Mutating an antibody Fv against ribosomal protein uS17

The target is small ribosomal subunit protein uS17 from the Microgenomates group.

Target sequence, whose residues are written without a prefix: MKRSQSMNKKEKGIVGEVVSTKGTKTVIIEVTRLYRHPLYKKQIRRTGRLAVHNESMELVVGDKIMVVATRPLSRTKHYKVSKKLI

Starting Fv, with heavy (H:) and light (L:) chains each numbered sequentially: VH: QVELVQSGAEVKKPGESLKISCKGSGYTFTDDLIGWVRQAPGKGLEWMGIINPKNGSTRYSPSFQGQVTISADKSISTAYLQWSSLKASDTAMYYCARFMISKGYETADYWGQGTLVTVSS VL: DIALTQPASVSGSPGQSITISCTGTSSDVDGFDYVSWYQQHPGKAPKLMIYEVSKRPSGVSNRFSGSKSGNTASLTISGLQAEDEADYYCSSNDMDTDNLVFGGGTKLTVL

The two are predicted to dock like this:
């Protein structure tokens, strides 16, 4: 008898802020990374934009959302909306 | 340089309303979240809830849902905590804090000085 | 929501190292990945000491370090000084409700 079972962790995603909802089933988010050097350098914020698949969630500009990796849906859409955080 | 300045201490009677404030400066107010934390005398920290000032969305601790209202006026970089009818058990220190969210976890990197609310007859 | 359990008090002598624990009551496999730690002196607002388990904000001494094993996070303070005497709180988020939870707090006494 062969058994192959695993318990997967809940997927952790990327947090971003919705900056555009203009596309059909596509939202653009801004992802901010903070570079904090130990002791001697100031905190630096860096941002980038990411196109994300939104099947049906109602989102507005300003929403903080979590997105998770998915199969590529276009050249640039490798993520989908997982949930609205706030 | 980031600063959160809260309104002054309050002495109130049971049944009175109250709205306390938290004004942020030194950063873009709508980029980050504002949360409220209660500390009863001699007790620990209790998370009450959080607001996204950009969209106005809120989330409350179950212990405080329906007990308080969290709001913000982004035009003046100010968040509020309010009660419609205070109880003696509302006597506590109330802190606001700026929260950042990363990987689904909230971290308060800057705190206001606290507002002491005393409710007694 | 997840509950975070801390010892009520710990103590140490100047120069020693101490560790404060924070244990999640998690049956949730993914429910306790990241922890923050706050220091609070009497009459003062809390101050962020550690975030994302082990990261220090700018201006926090490297005497403070964080770690995590399983569902227990630890704050370690090396080279104890009198000024470290304070209350310490851990925090995390419940990943199902997204609500933030604080631990009950630990009073550190420097003898």
């Amino acid at each position: 008898m062969k058994r192959s079972q695993s318990m997967n962790k809940k997927e952790k995603g990327i947090v971003g802020e919705v900056v555009s909802t203009k596309g059909t089933k596509t939202v653009i988010i801004e992802v901010t990374r903070l570079y904090r050097h130990p002791l001697y350098k100031k905190q630096i914020r860096r941002t980038g934009r990411l196109a994300v698949h939104n099947e049906s969630m109602e989102l507005v500009v300003g929403d903080k959302i979590m997105v998770v990796a998915t199969r590529p849906l276009s050249r640039t859409k490798h993520y989908k909306v997982s949930k609205k955080l706030i | 340089q980031v600063e959160l300045v809260q309104s002054g201490a309050e002495v109130k009677k049971p049944g009175e309303s109250l709205k306390i404030s938290c004004k942020g400066s030194g950063y873009t107010f709508t980029d980050d979240l504002i949360g409220w934390v209660r500390q009863a005398p001699g007790k620990g920290l209790e998370w009450m809830g959080i607001i996204n000032p950009k969209n106005g969305s809120t989330r409350y601790s179950p212990s405080f849902q329906g007990q308080v209202t969290i709001s913000a006026d982004k035009s003046i970089s100010t968040a509020y905590l309010q009660w419609s009818s205070l109880k003696a058990s509302d006597t506590a220190m109330y802190y606001c804090a700026r929260f950042m969210i990363s990987k689904g976890y909230e971290t308060a990197d800057y705190w206001g000085q606290g507002t002491l609310v005393t409710v007694s007859s | 929501d997840i509950a975070l359990t801390q010892p009520a008090s710990v103590s140490g002598s100047p120069g020693q190292s101490i560790t404060i624990s924070c244990t999640g009551t998690s049956s949730d496999v993914d429910g306790f990945d990241y922890v923050s730690w706050y220091q609070q002196h009497p009459g003062k607002a809390p101050k962020l000491m550690i975030y994302e388990v082990s990261k220090r904000p700018s201006g926090v001494s490297n005497r403070f370090s964080g770690s995590k094993s399983g569902n227990t996070a630890s704050l370690t303070i090396s080279g104890l000084q009198a000024e470290d005497e304070a209350d310490y709180y851990c925090s995390s988020n419940d990943m199902d409700t997204d609500n933030l939870v604080f631990g009950g707090g630990t009073k550190l006494t420097v003898l």

All structures and binding outcomes described here are computed predictions, not measurements.

1. Given H:D32Y and L:T97S, the model expects weaker binding than for the starting Fv, which remains the working design. H:D32, in CDR-H1, forms a salt bridge with R45, whereas the tyrosine finds no lasting partner. Neither threonine nor serine at L:97 holds the target. The pose shifts: L:D98 comes to lie against K83, but H:D31 loses its backbone hydrogen bond to K64 and H:N52 lets go of I86. The missing salt bridge is a plausible cause, though the two mutations are not separated.

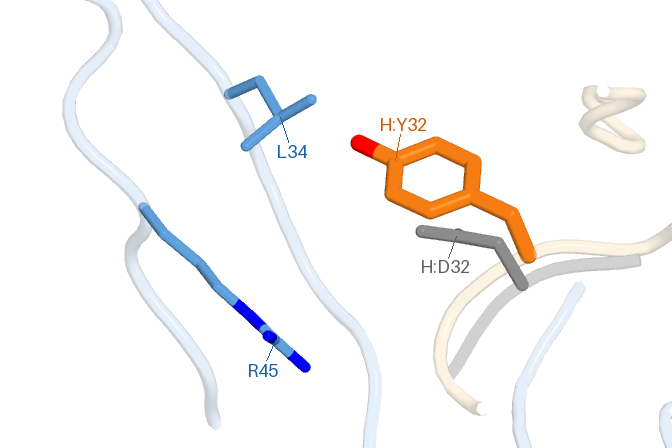
H:D32Y, with the old side chain in gray, the new one in orange, and target residues L34 and R45 in blue. Each close-up shows one of several predicted models, with close polar atoms joined by dashes; the text goes by what most predictions agree on, which may be fewer bonds.

2. The predicted effect of H:N52D and H:S57K on affinity is severely detrimental. Both original CDR-H2 residues rest against I86, the target's last residue, and H:N52 also hydrogen-bonds to the backbone of G62 and I86. The variant cannot be placed reliably, so its contacts are unknown. Aspartate lacks asparagine's hydrogen-bond donor, and lysine brings positive charge toward K64 and K84; either could be responsible.

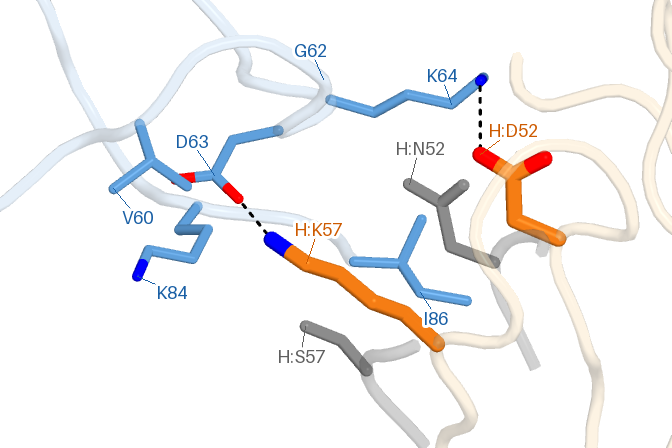
H:N52D and H:S57K with target residues V60, G62, D63, K64, K84 and I86.

3. H:N52I with H:G104S is worth a look because it greatly impairs predicted binding. No dependable pose emerges. An isoleucine side chain cannot make the hydrogen bonds of H:N52, which suggests that nonpolar contact with I86 is not enough. However, H:G104 in CDR-H3 only grazes V15 and M66, and replacing this glycine could also alter the loop's shape.

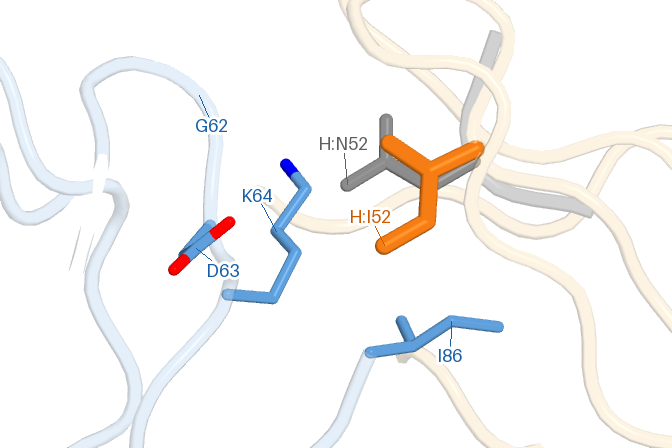
H:N52I laid onto the earlier design's pose, with target residues G62, D63, K64 and I86.

4. Given H:S57D and L:V29P, the model expects essentially unaltered binding, and neither mutation is kept. The aspartate preserves the serine's contact with I86 and adds a salt bridge to K84, but it also sits near the negative D63. Attraction and repulsion may roughly cancel. In CDR-L1, proline gives up only the valine's glancing contact with K9.

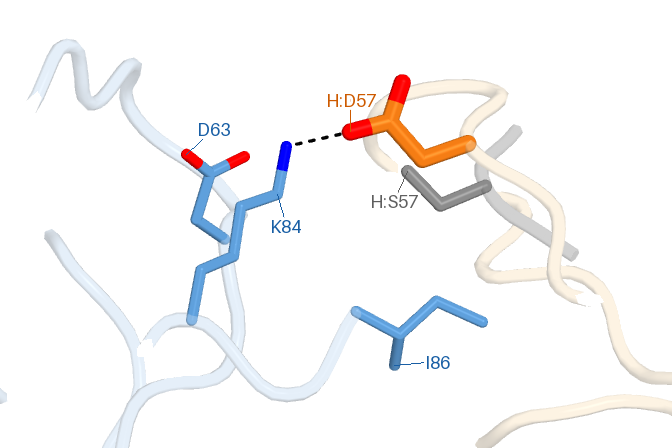
H:S57D with target residues D63, K84 and I86.

5. From L:Y51L and L:R56G, no appreciable effect on affinity is expected, and the working design stands. The framework position L:51 makes no sustained contact as either tyrosine or leucine. L:R56, in CDR-L2, merely brushes R36, and glycine loses that touch. This part of the light chain appears to contribute little in the working design.

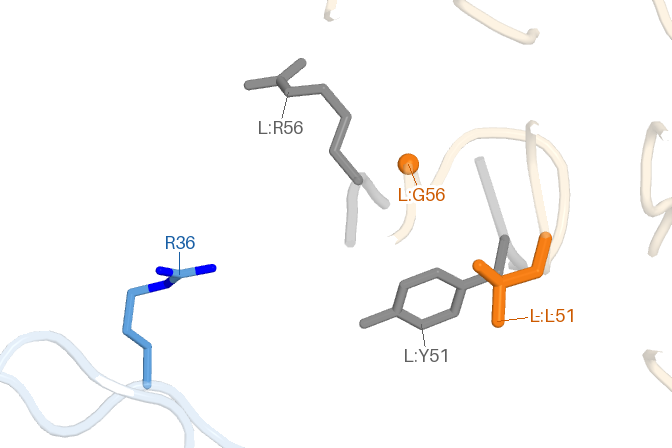
L:R56G and L:Y51L with target residue R36.

6. H:N52L with L:D28Y merits attention because it sharply weakens modelled binding. The complex cannot be predicted with any certainty. L:D28 has only a marginal contact with K10 to lose, whereas leucine at H:52 removes the amide that bonds to the backbone of G62 and I86. Three different replacements of H:N52 have now fared very poorly. Each has a companion mutation, but the pattern points to the asparagine.

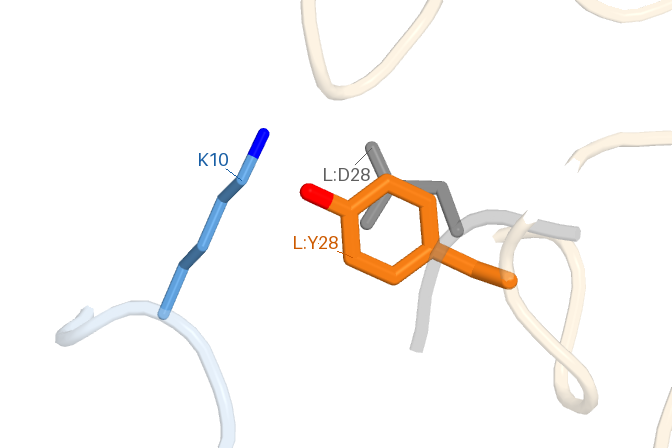
L:D28Y laid onto the earlier design's pose, with target residue K10.

7. Given L:M95D and L:D96R in CDR-L3, the model expects much the same binding, and the pair is set aside. The backbone hydrogen bond from L:M95 to K83 gives way to faint contacts with K10 and K83. The arginine abandons the salt bridge of L:D96 to K10, and L:D33 loses both its packing and its salt bridge with K12. The contacts do not explain why so much loss costs so little; perhaps ion pairs with lysines on this target loop are individually weak.

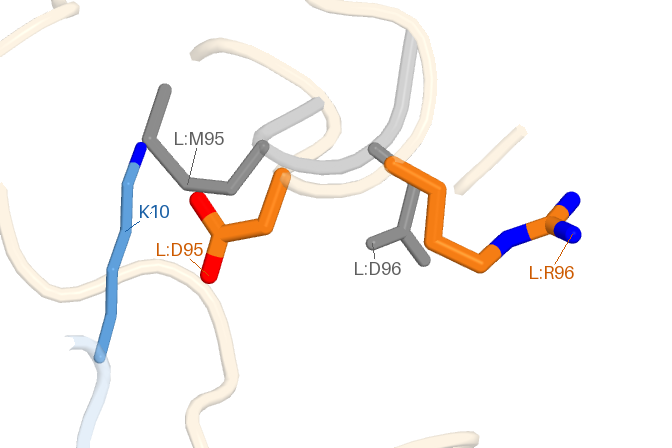
L:M95D and L:D96R with target residue K10.

8. The computed effect of H:S57A and L:D30G on affinity is strongly detrimental. In the working design, H:S57 lies against I86, while L:D30 lies against K9 and pairs with K12. Alanine removes a hydroxyl, and glycine removes a charged side chain and may loosen CDR-L1. The variant has no trustworthy pose, and the loss cannot be assigned to either mutation.

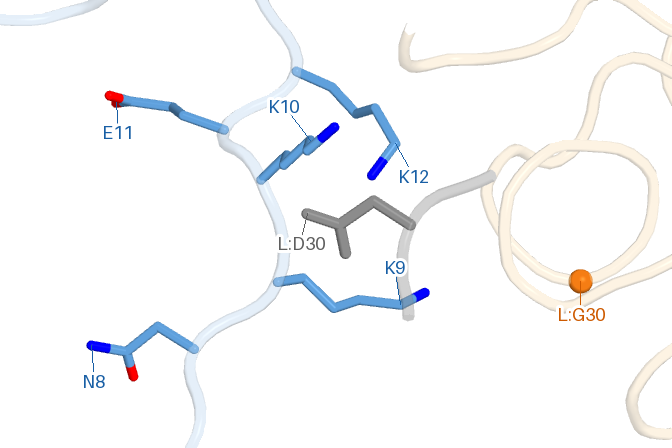
L:D30G laid onto the earlier design's pose, with target residues N8 through K12.

9. H:D32Y with H:S57A is instructive because it greatly reduces predicted binding. The tyrosine cannot form the salt bridge to R45, the alanine changes a residue touching I86, and the model settles on no reliable arrangement. H:D32Y accompanies a smaller loss in step 1, and both variants carrying H:S57A fare very badly. Since aspartate is tolerated in step 4, H:57 may need a small polar side chain.

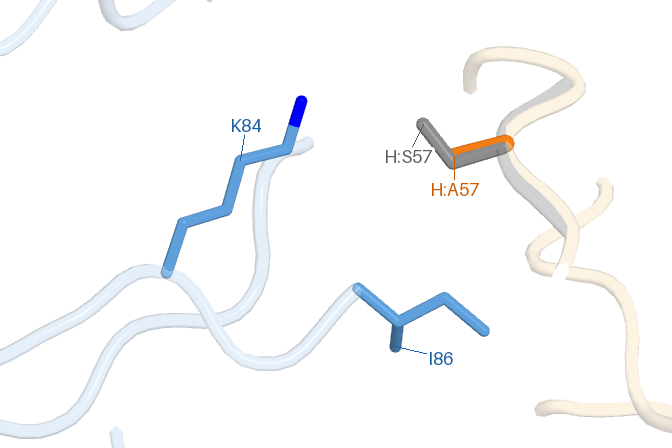
H:S57A laid onto the earlier design's pose, with target residues K84 and I86.

10. Given H:R59I and L:D30I, the model expects greatly diminished binding, so the starting Fv is still the working design. Isoleucine can reproduce neither the hydrogen bond from H:R59 to the backbone of L85 nor the salt bridge from L:D30 to K12. Where the variant would sit is uncertain. This is the second large loss involving L:D30, which hints that its charge matters, although neither case isolates it.

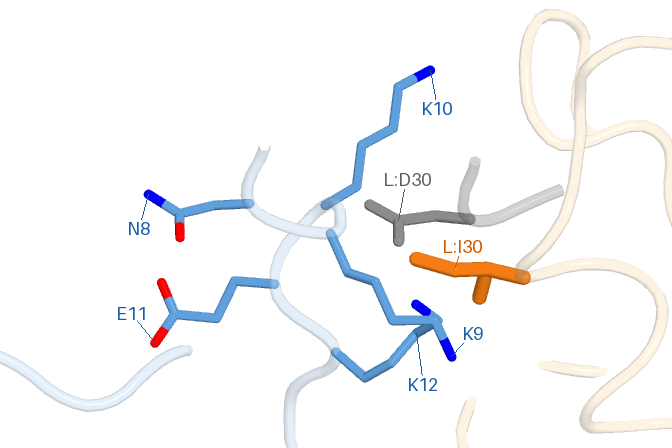
L:D30I laid onto the earlier design's pose, with target residues N8 through K12.

11. The predicted effect of H:S102M and L:S58D on affinity is beneficial, and both enter the working design. In CDR-H3, H:S102 scarcely reaches V15, whereas the longer, nonpolar methionine settles against L34. In CDR-L2, L:S58 has no regular partner, but the aspartate forms a salt bridge with R36, lies against K42 and Q43, and hydrogen-bonds to the Q43 backbone. A carboxylate suits this basic patch. L:Y51 also meets L34, while H:M100 leaves it and rests on R45. L:D33 loses its packing with K12, and L:M95 its bond to K83. The gain probably reflects a wider grip on the target's strands, with each mutation's share unknown.

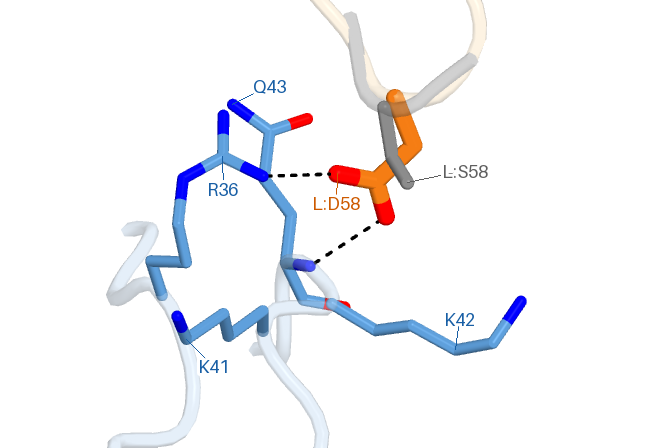
L:S58D with target residues R36, K41, K42 and Q43.

12. H:R59K with L:D58F deserves a look because it hardly moves predicted binding relative to the new working design, which is retained. Lysine loses the arginine's hydrogen bond to L85 and only skims I86. Phenylalanine gives up the aspartate's bonds to R36 and Q43 and lies against K41 and K42, while H:M102 loses contact with L34. An aromatic ring against the lysines' hydrocarbon stems may compensate, so negative charge does not seem essential at L:58.

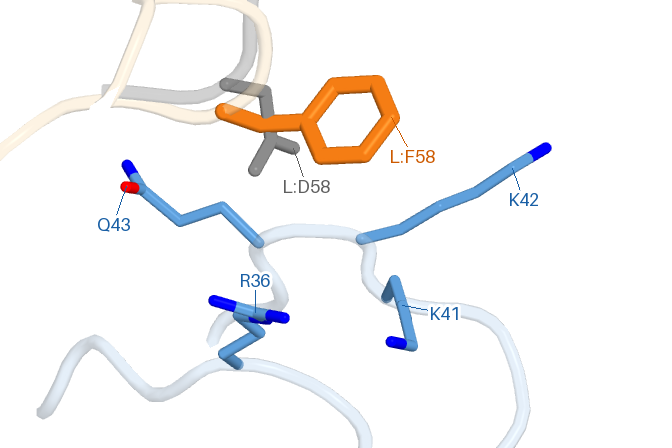
L:D58F with target residues R36, K41, K42 and Q43.

13. Given H:R59K and L:D33Q, the model expects little change in binding, and neither is adopted. The lysine again loses the bond to L85. At L:33, a slight contact with K12 becomes a slight contact with K10, and elsewhere H:M100 comes away from R45. Two neutral results with H:R59K suggest that the L85 bond is dispensable, at least while H:59 stays long and positively charged.

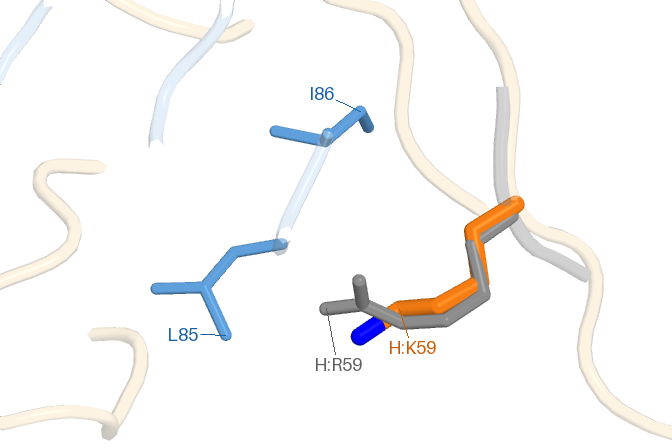
H:R59K with target residues L85 and I86.

14. For H:R98K and L:R56K, the expected effect on affinity is negligible, and the working design is unchanged. Lysine at H:98 leaves a positive charge near R45, just as arginine does. L:56, which now hydrogen-bonds to R36 through its backbone, keeps that bond. H:M100 replaces H:M102 and L:Y51 against L34, L:D33 regains its packing with K12, and L:M95 bonds to K83 again. These exchanges appear to balance.

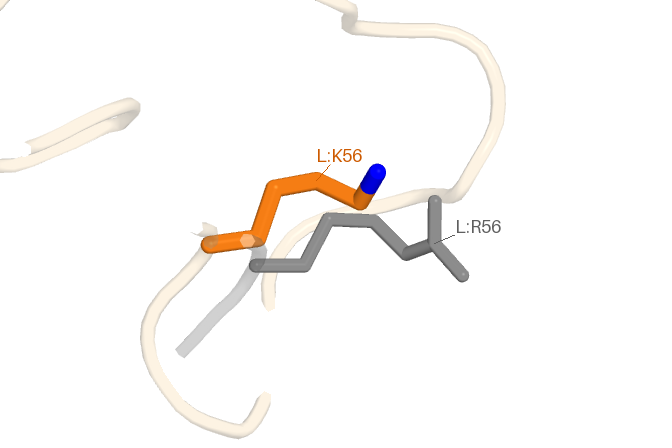
L:R56K, with no target residue close enough to be drawn.

15. H:I101E with H:D109N is worth examining because it severely impairs modelled binding, and the pair is discarded. H:I101 sits against the nonpolar V15 and L85. Glutamate keeps L85 but exchanges V15 for K64, without forming a salt bridge. H:D109N removes a faint contact with R45. In addition, H:M100 parts from R45, and both H:M102 and L:Y51 part from L34. A charge on a hydrophobic patch is a likely cause, though H:D109 may also help to shape CDR-H3.

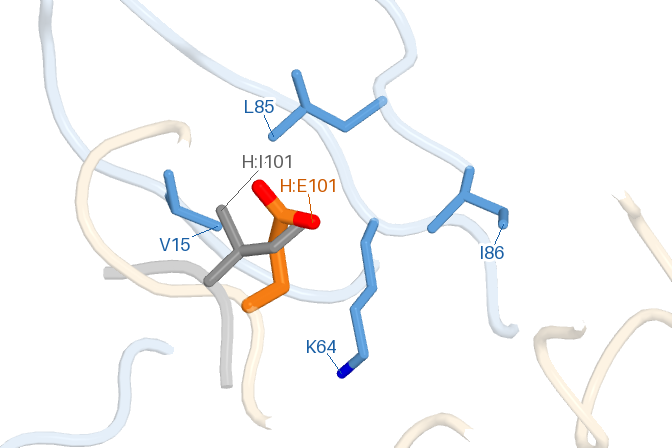
H:I101E with target residues V15, K64, L85 and I86.

16. Given H:Y105G and L:R56N, the model expects improved binding, and both join the working design. Neither tyrosine nor glycine at H:105 makes a persistent contact. L:N56 keeps the backbone hydrogen bond to R36 and adds one to Q43. Removing the arginine's charge may ease the approach to this basic patch, and glycine may let CDR-H3 adjust. Charge removal brings no gain with L:R56G in step 5, however, so the residue chosen or its surroundings may matter. Neither mutation can be credited alone.

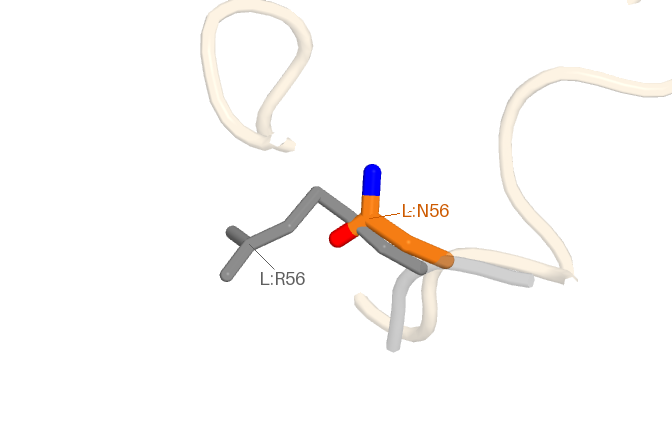
L:R56N, with no target residue near enough to be shown.

The best design overall carries H:S102M, H:Y105G, L:R56N and L:S58D. It is predicted to bind far better than the starting Fv, and its interface is modelled with confidence.

Final sequence: VH: QVELVQSGAEVKKPGESLKISCKGSGYTFTDDLIGWVRQAPGKGLEWMGIINPKNGSTRYSPSFQGQVTISADKSISTAYLQWSSLKASDTAMYYCARFMIMKGGETADYWGQGTLVTVSS VL: DIALTQPASVSGSPGQSITISCTGTSSDVDGFDYVSWYQQHPGKAPKLMIYEVSKNPDGVSNRFSGSKSGNTASLTISGLQAEDEADYYCSSNDMDTDNLVFGGGTKLTVL

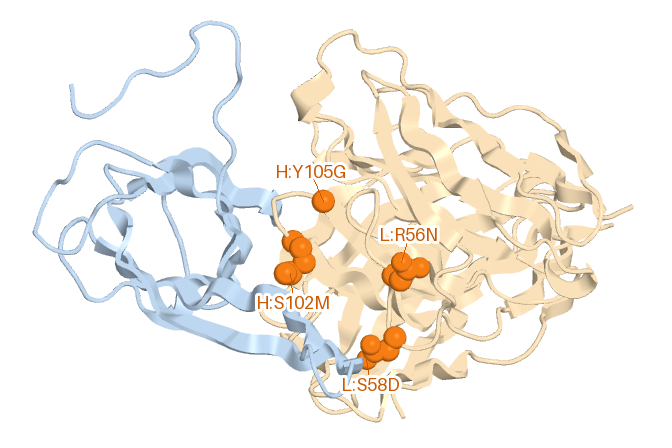
The whole final complex, with the target in pale blue, the binder in pale orange, and the side chains that differ from the start as orange spheres.

The predictions favor a binder that holds the target's C-terminal end with both nonpolar contact and hydrogen bonds. H:L33 and H:I50 lie against I86, H:N52 bonds to the backbone of G62 and I86, and H:N55 bonds to D63 and the I86 backbone. Nearby, H:K54 pairs with E17. Asparagine appears preferred at H:52 and a small polar residue at H:57, while H:59 accepts arginine or lysine.

On the target's strands, the predictions favor hydrophobic side chains, with H:I101 on V15, H:M102 on T32 and L34, and L:Y51 on L34. Acidic residues meet the surrounding positive charges: H:D32 at R45, L:D30 and L:D33 at K9 and K12, and L:D98 at K83. CDR-L2 extends the interface to R36, K42 and Q43 through the backbone of L:N56 and an aspartate at L:58, where phenylalanine also appears tolerated.

Because every step pairs two mutations, the changes to avoid are inferences. The predictions weigh against replacing H:N52, putting alanine or lysine at H:57, removing the carboxylate of H:D32 or L:D30, and placing an acidic side chain at H:101.